Side-chain substitutions in a minibinder against a thioredoxin-like fold protein

The binder covers a mostly helical surface on a thioredoxin-like fold domain-containing protein from the Terrabacteria group. Methionine and phenylalanine side chains give this surface a hydrophobic centre, bordered by prolines, lysines and an aspartate. Nothing here is measured; all structures and outcomes are computed predictions.

Target sequence: MSEIIILTQPSCPNCDKLKMFFKFGLKGKYNDIIKEVSKYENEDIFRELINNYEITSTPAIIINDQVLKDTQPSKVKEFIQMWENQ

Starting minibinder, 91 residues: DERDAYLYSLAEILEIVLEDVKEEGEDPEEVIADVIEYLKDDLGLDEDEIVKVLKEFNRRTNGKFRDVFESVLEKHPDDFKDYILAVLEEA

Structure prediction before any mutation:
């Protein structure tokens, strides 16, 4: 089962924007498979993921071995659609 | 001014959401009610901050949804909603 991993941190306006988009823009369709990895709550896993995928800012989305670093709504929709068509 | 940029980015998301709702023929009133509750309860915005989000949303959408969110605020009134409505109507 695939997971949508969302890398976040506290006091992160774009993280709030992304979560709001998933909830209302995508109508909560993916809530059951979203795994939030917070910088300070999940420190070891967060650090492993940013190093493995060369991620430098939050938020970021990881599905399988693919990363989306630009989390604007249209980019998120496109990224998810590409994953679903595989 | 970072706080204002954050609030304006939330208005951008609300615009995207409501344009999709209208395009799909869903009830925008129910969606707006849910978003206002989310802004208050999940994001912890106060009345003044929600007013800023809604004013920017109204500006971005050229008033297309003004009657809808005013209807939402009037439906089950409380001090929180009454304040927001009064400030929005003040123009």
């Amino acid at each position: 089962m695939s997971e949508i991993i969302i890398l976040t941190q506290p006091s992160c306006p774009n993280c709030d924007k992304l979560k709001m988009f998933f909830k209302f823009g995508l109508k909560g369709k993916y809530n059951d498979i979203i795994k939030e990895v917070s910088k300070y709550e999940n420190e070891d896993i967060f650090r492993e993921l940013i190093n493995n995928y060369e991620i430098t800012s939050t938020p970021a989305i990881i599905i399988n071995d693919q990363v989306l670093k630009d989390t604007q709504p249209s980019k998120v929709k496109e990224f998810i659609q590409m994953w679903e068509n595989q | 001014d970072e706080r204002d940029a954050y609030l304006y980015s939330l208005a951008e998301i609300l615009e995207i959401v409501l344009e999709d709702v209208k395009e799909e023929g869903e009830d925008p009133e129910e969606v707006i009610a849910d978003v206002i509750e989310y802004l208050k309860d999940d994001l912890g915005l106060d009345e003044d901050e929600i007013v800023k989000v809604l004013k920017e949303f109204n500006r971005r959408t050229n008033g297309k949804f003004r009657d809808v969110f005013e209807s939402v605020l009037e439906k089950h009134p409380d001090d929180f909603k009454d304040y927001i409505l009064a400030v929005l109507e003040e123009a």

The starting design meets the target mainly through its first two helices. Binder Ile13, Val17, Val35 and Tyr38 cover the patch formed by target Met20, Phe21 and Phe24. At one edge, binder Tyr6 and Leu43 lie against target Asp16, while acidic binder residues elsewhere pair with target lysines. Each round tests a substitution in the current lead, meaning the best design so far.

Round 1. Our model estimates that Tyr6→Lys diminishes binding. In binder helix 1, the tyrosine rests against target Pro13 and Asp16 and hydrogen-bonds to the aspartate. Lysine still touches the proline and forms a salt bridge with the aspartate, while binder Leu39 loses contact with target Met20. A charge pair at the edge of the site seems a poor exchange for the packing of an aromatic ring. The starting design remains the current lead.

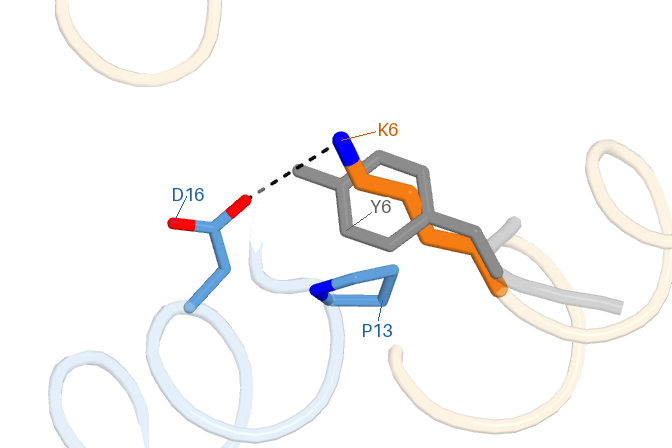
Tyr6→Lys beside target Pro13 and Asp16, with the old side chain in gray, the new one in orange and target residues in blue. Dashes in these pictures mark polar contacts in a single prediction; the text goes by what most predictions agree on, which may be fewer bonds.

Round 2. After Ile13→Ala, the binder is predicted to bind far more loosely. The isoleucine projects from helix 1 onto target Lys17, Met20 and Phe21, and alanine no longer reaches the phenylalanine. Binder Ile16 picks up target Phe21 and binder Val17 picks up target Gly25, but binder Leu39 leaves target Met20. These adjustments apparently cannot replace the hydrophobic bulk removed from the centre of the interface. Isoleucine is retained.

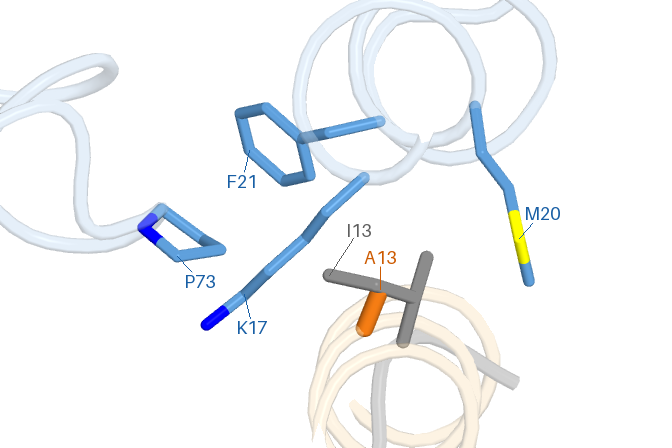
Ile13→Ala with target Lys17, Met20, Phe21 and Pro73.

Round 3. In this model, Tyr38→Phe appears to leave the binder better at binding the target. Without its hydroxyl, this helix 2 ring keeps its contacts with target Met20, Lys23 and Phe24 and adds target Lys19. Binder Leu10 now meets target Lys17 and binder Asp20 pairs with target Lys27, although binder Leu39 loses target Met20. A less polar ring may sit more comfortably among the methionine, the phenylalanine and the hydrocarbon stems of the lysines. This variant becomes the current lead.

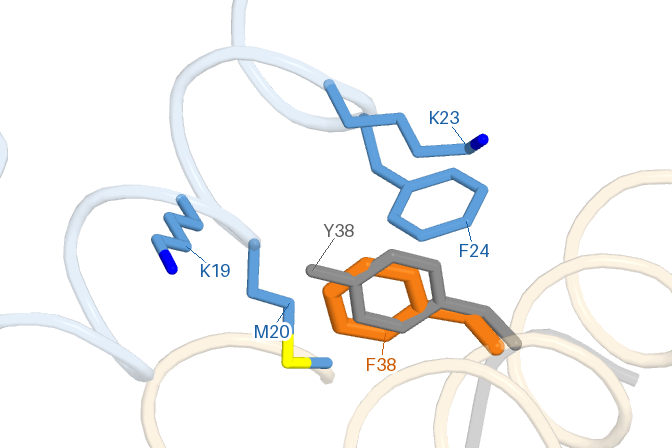
Tyr38→Phe with target Lys19, Met20, Lys23 and Phe24.

Round 4. Tyr6→His probably impairs binding, according to the prediction. Like tyrosine, histidine lies against target Pro13 and Asp16 and hydrogen-bonds to the latter, so the contacts alone do not explain the decline. One possibility is that the smaller, more polar ring covers the proline less effectively. The binder keeps Tyr6.

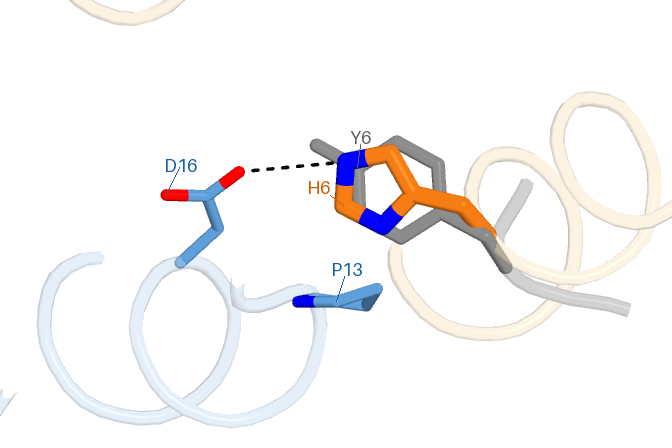
Tyr6→His with target Pro13 and Asp16.

Round 5. The binder bearing Ile13→Leu is predicted to engage the target about as tightly as the current lead does. In that lead, the isoleucine touches target Pro73 as well as Lys17, Met20 and Phe21. Leucine holds all but the proline, and binder Leu10 loses contact with target Lys17 and Met20. An aliphatic side chain of equal size seems to fill the site adequately despite its different branching. With no clear gain, isoleucine stays.

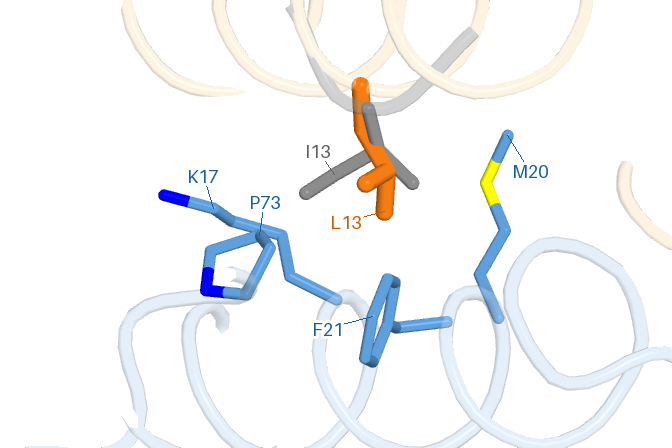
Ile13→Leu with target Lys17, Met20, Phe21 and Pro73.

Round 6. Once Ser9→Gly is introduced, the binder is expected to bind the target more tightly. The serine, in helix 1, sits against target Lys17, whereas glycine only grazes it. Glycine usually destabilizes a helix, and no new contact accounts for the gain. Removing the side chain may relieve crowding against the lysine, or avoid partly burying a hydroxyl. Gly9 joins Phe38 in the current lead.

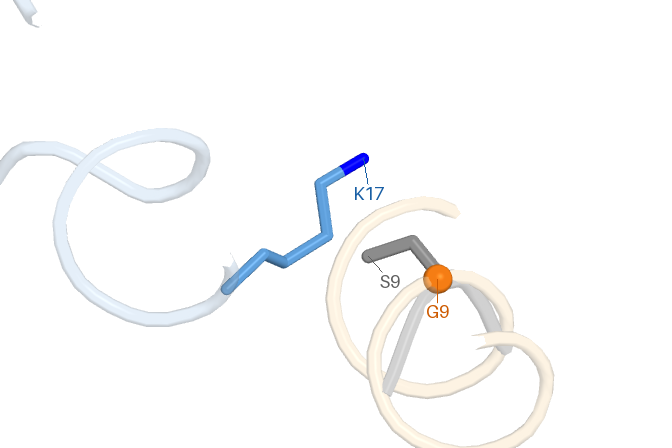
Ser9→Gly beside target Lys17.

Round 7. Our model estimates that Val17→Ile leaves binding essentially unchanged. The valine, in helix 1, contacts target Phe24, and the longer isoleucine also extends to target Met20. Other binder residues already cover that methionine, which may be why an extra methyl group adds little. The current lead keeps valine.

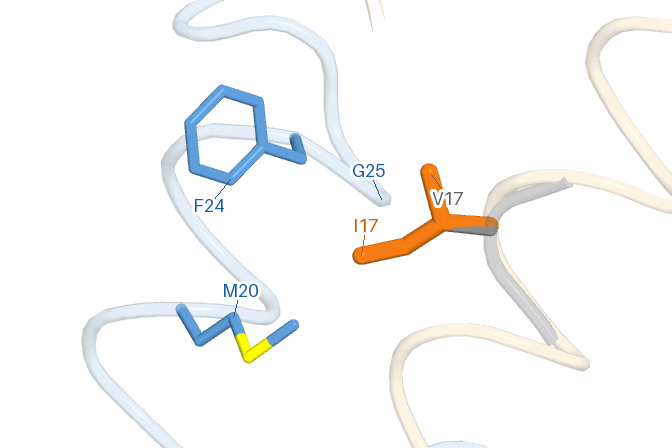
Val17→Ile with target Met20, Phe24 and Gly25.

Round 8. After Asp20→Leu, the modelled binder likely binds as before. This helix 1 aspartate pairs with target lysines in earlier designs but has no consistent partner in the current lead. Leucine reaches target Phe21 and Gly25. The added hydrophobic contact may be too exposed to contribute much, or it may be offset by removing a negative charge near those lysines. The substitution is not carried forward.

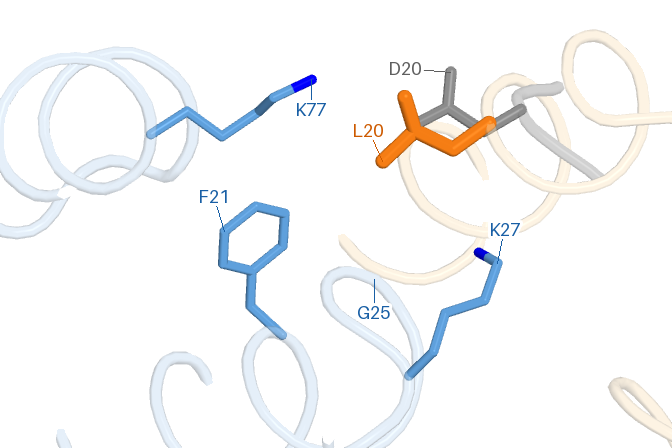
Asp20→Leu with target Phe21, Gly25, Lys27 and Lys77.

Round 9. In this model, Ile13→Trp appears to leave the binder far worse at binding the target. Tryptophan keeps the contacts with target Lys17, Phe21 and Pro73 and adds target Leu18 and Gln72, but gives up target Met20. Binder Leu14 also loses that methionine and binder Leu10 loses target Lys17, while binder Val17 gains target Gly25. The bulky indole plausibly shifts helix 1 out of its close fit. Together with the alanine and leucine results, this suggests a site sized for a medium aliphatic residue, and isoleucine remains.

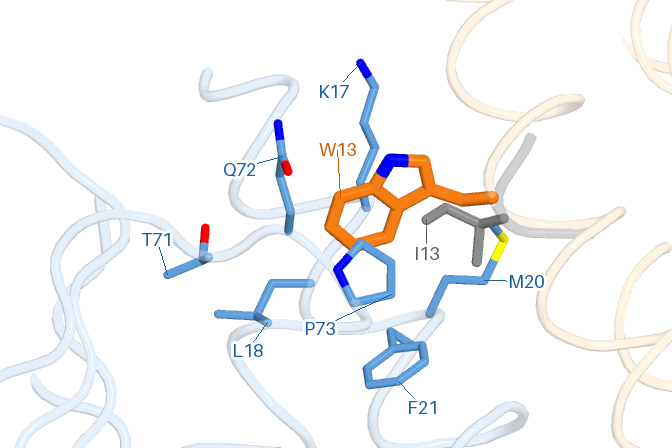
Ile13→Trp with target Lys17, Leu18, Met20, Phe21, Thr71, Gln72 and Pro73.

Round 10. Asp42→Glu probably makes no difference to computed binding. The aspartate, in binder helix 2, has no lasting contact with the target, and the longer glutamate merely brushes target Lys23. The charges are complementary, but no salt bridge forms, and the side chain presumably stays mostly in solvent. The current lead is unchanged.

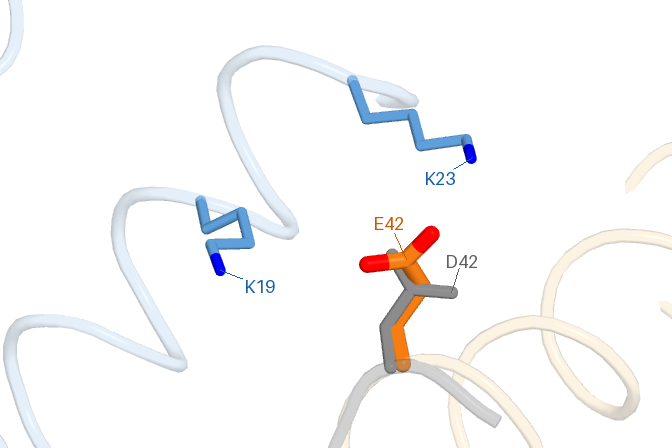
Asp42→Glu with target Lys19 and Lys23.

Round 11. The binder bearing Leu43→His is predicted to engage the target much less tightly than the current lead does. Either side chain at this helix 2 position lies against target Asp16, but with histidine present, binder Phe38 no longer reaches target Lys19. That modest change hardly explains so large a drop. A rigid, polar ring may fit poorly into a space that suits leucine. The substitution is discarded.

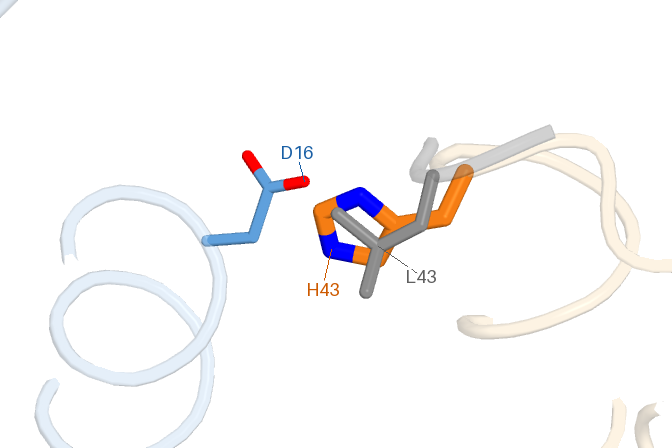
Leu43→His beside target Asp16.

Round 12. Once Gly9→Trp is introduced, the binder is expected to bind the target far more loosely. Tryptophan presses against target Lys17, which glycine scarcely reaches. However, binder Leu14 separates from target Met20, and binder Phe38 from target Lys19. Losses on both helices suggest that the ring acts as a wedge, consistent with the earlier preference for glycine over serine. Glycine is kept.

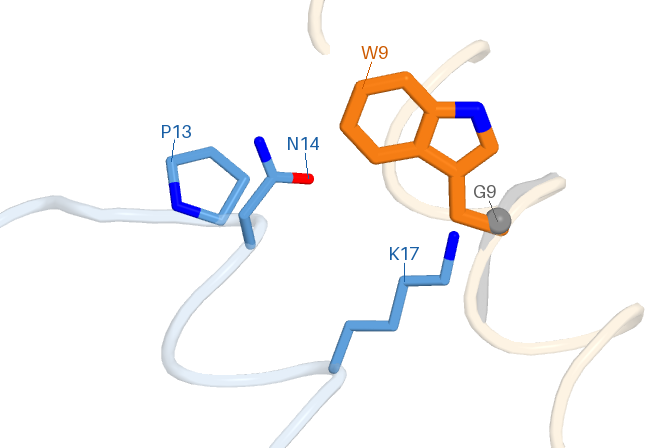
Gly9→Trp with target Pro13, Asn14 and Lys17.

Round 13. Our model estimates that Val17→Pro sharply diminishes binding. Proline preserves the valine's contact with target Phe24 and adds target Gly25, so lost contacts are not the explanation. The likelier cause lies in the backbone: proline lacks the amide hydrogen needed for helical hydrogen bonding, and may distort helix 1, which carries much of the interface. Valine stays in the current lead.

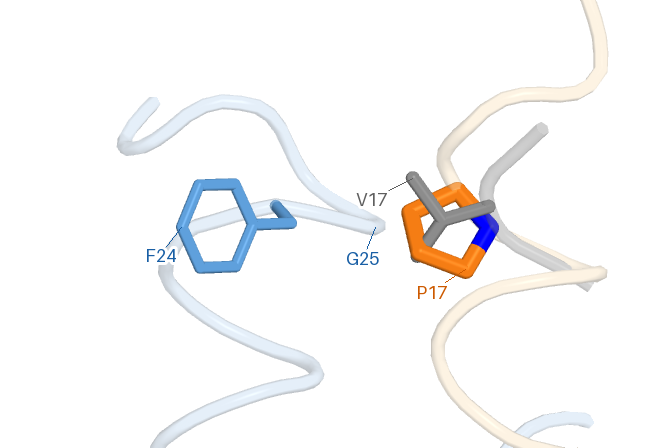
Val17→Pro with target Phe24 and Gly25.

Round 14. After Leu43→Glu, the binder is predicted to bind much more loosely. Glutamate touches target Asp16 as leucine does, but in doing so brings negative charges close together. Binder Phe38 loses target Lys19, while binder Val35 gains target Met20. Repulsion probably contributes, although the similarly large drop with histidine suggests that losing the nonpolar leucine is costly in itself. Leucine is retained.

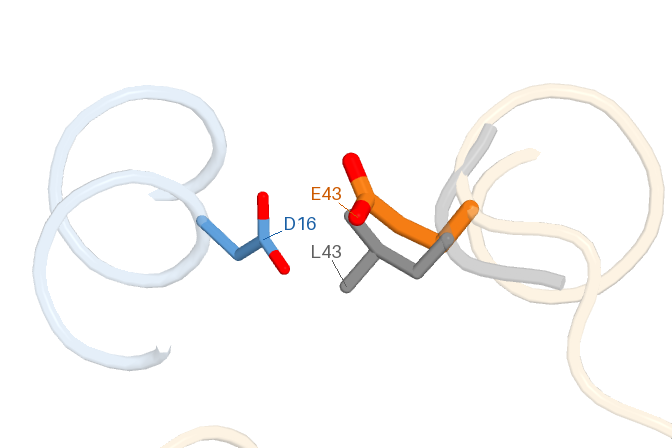
Leu43→Glu beside target Asp16.

Round 15. In this model, Leu43→Lys appears to leave the binder worse at binding the target. Lysine maintains the contact with target Asp16 and adds a salt bridge to it, but also approaches the like charge of target Lys19, which binder Phe38 again fails to reach. The salt bridge may explain why the penalty is smaller than with glutamate or histidine. Even beside a charged target residue, nonpolar packing seems to serve better here, and the binder keeps Leu43.

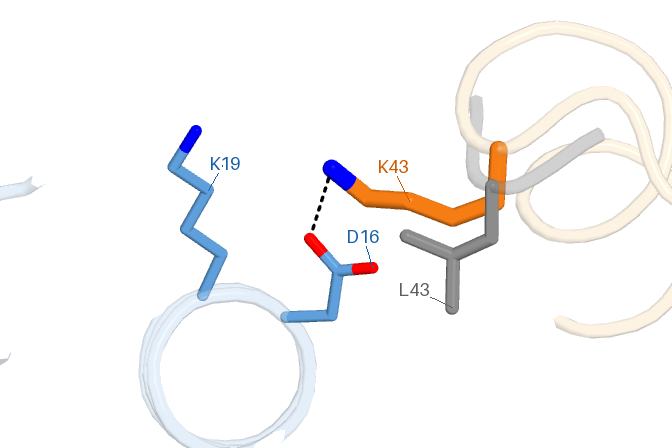
Leu43→Lys with target Asp16 and Lys19.

Round 16. Ala86→Pro probably improves binding, as modelled. The position lies in binder helix 5, and neither alanine nor proline makes a persistent contact with the target, so the interface offers no explanation. Proline restricts the backbone and could act indirectly through the conformation near the binder's C-terminus, but this is conjecture. The substitution is carried into the current lead.

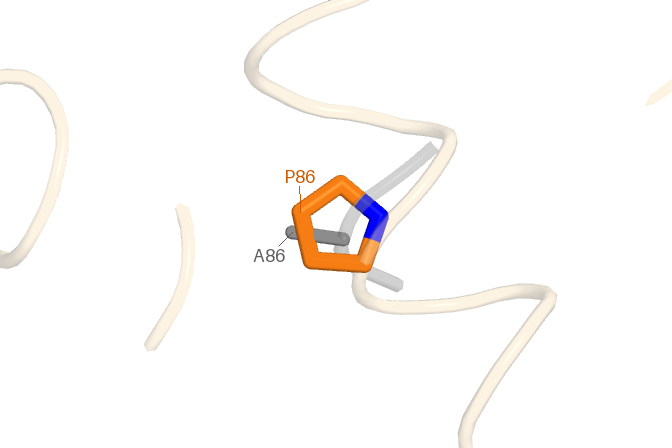
Ala86→Pro, with no target residue near enough to be drawn.

The best design overall carries Ser9→Gly + Tyr38→Phe + Ala86→Pro. It is predicted to bind far better than the starting design, and its interface is modelled with confidence.

Final sequence: DERDAYLYGLAEILEIVLEDVKEEGEDPEEVIADVIEFLKDDLGLDEDEIVKVLKEFNRRTNGKFRDVFESVLEKHPDDFKDYILPVLEEA

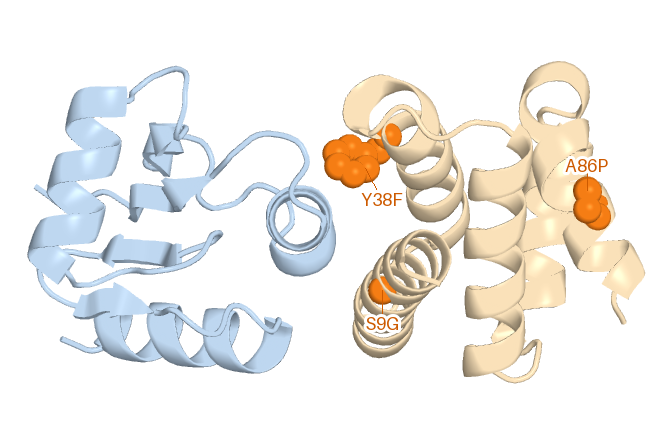
The whole final complex, with the target in pale blue, the binder in pale orange and the side chains that differ from the start as orange spheres.

The predictions favor a binder that covers target Met20, Phe21 and Phe24 with well-fitted nonpolar side chains. Binder position 13 calls for isoleucine or leucine, position 17 accepts valine or isoleucine, and position 38 does better with phenylalanine than with tyrosine. Around target Asp16, the preferred binder residues are Tyr6, which combines ring packing with a hydrogen bond, and Leu43. Binder position 9, facing target Lys17, does best with glycine among the residues tried. Binder Asp20 and Glu24 pair with target Lys27 in the final model, although the substitutions tried at binder positions 20 and 42 change little.

The predictions argue against shrinking position 13 to alanine, placing tryptophan at position 9 or 13, and interrupting helix 1 with proline at position 17. They also disfavor lysine or histidine at position 6 and polar or charged residues at position 43. On this surface, a new salt bridge or an extra contact appears to be worth less than preserving the close hydrophobic fit of both helices.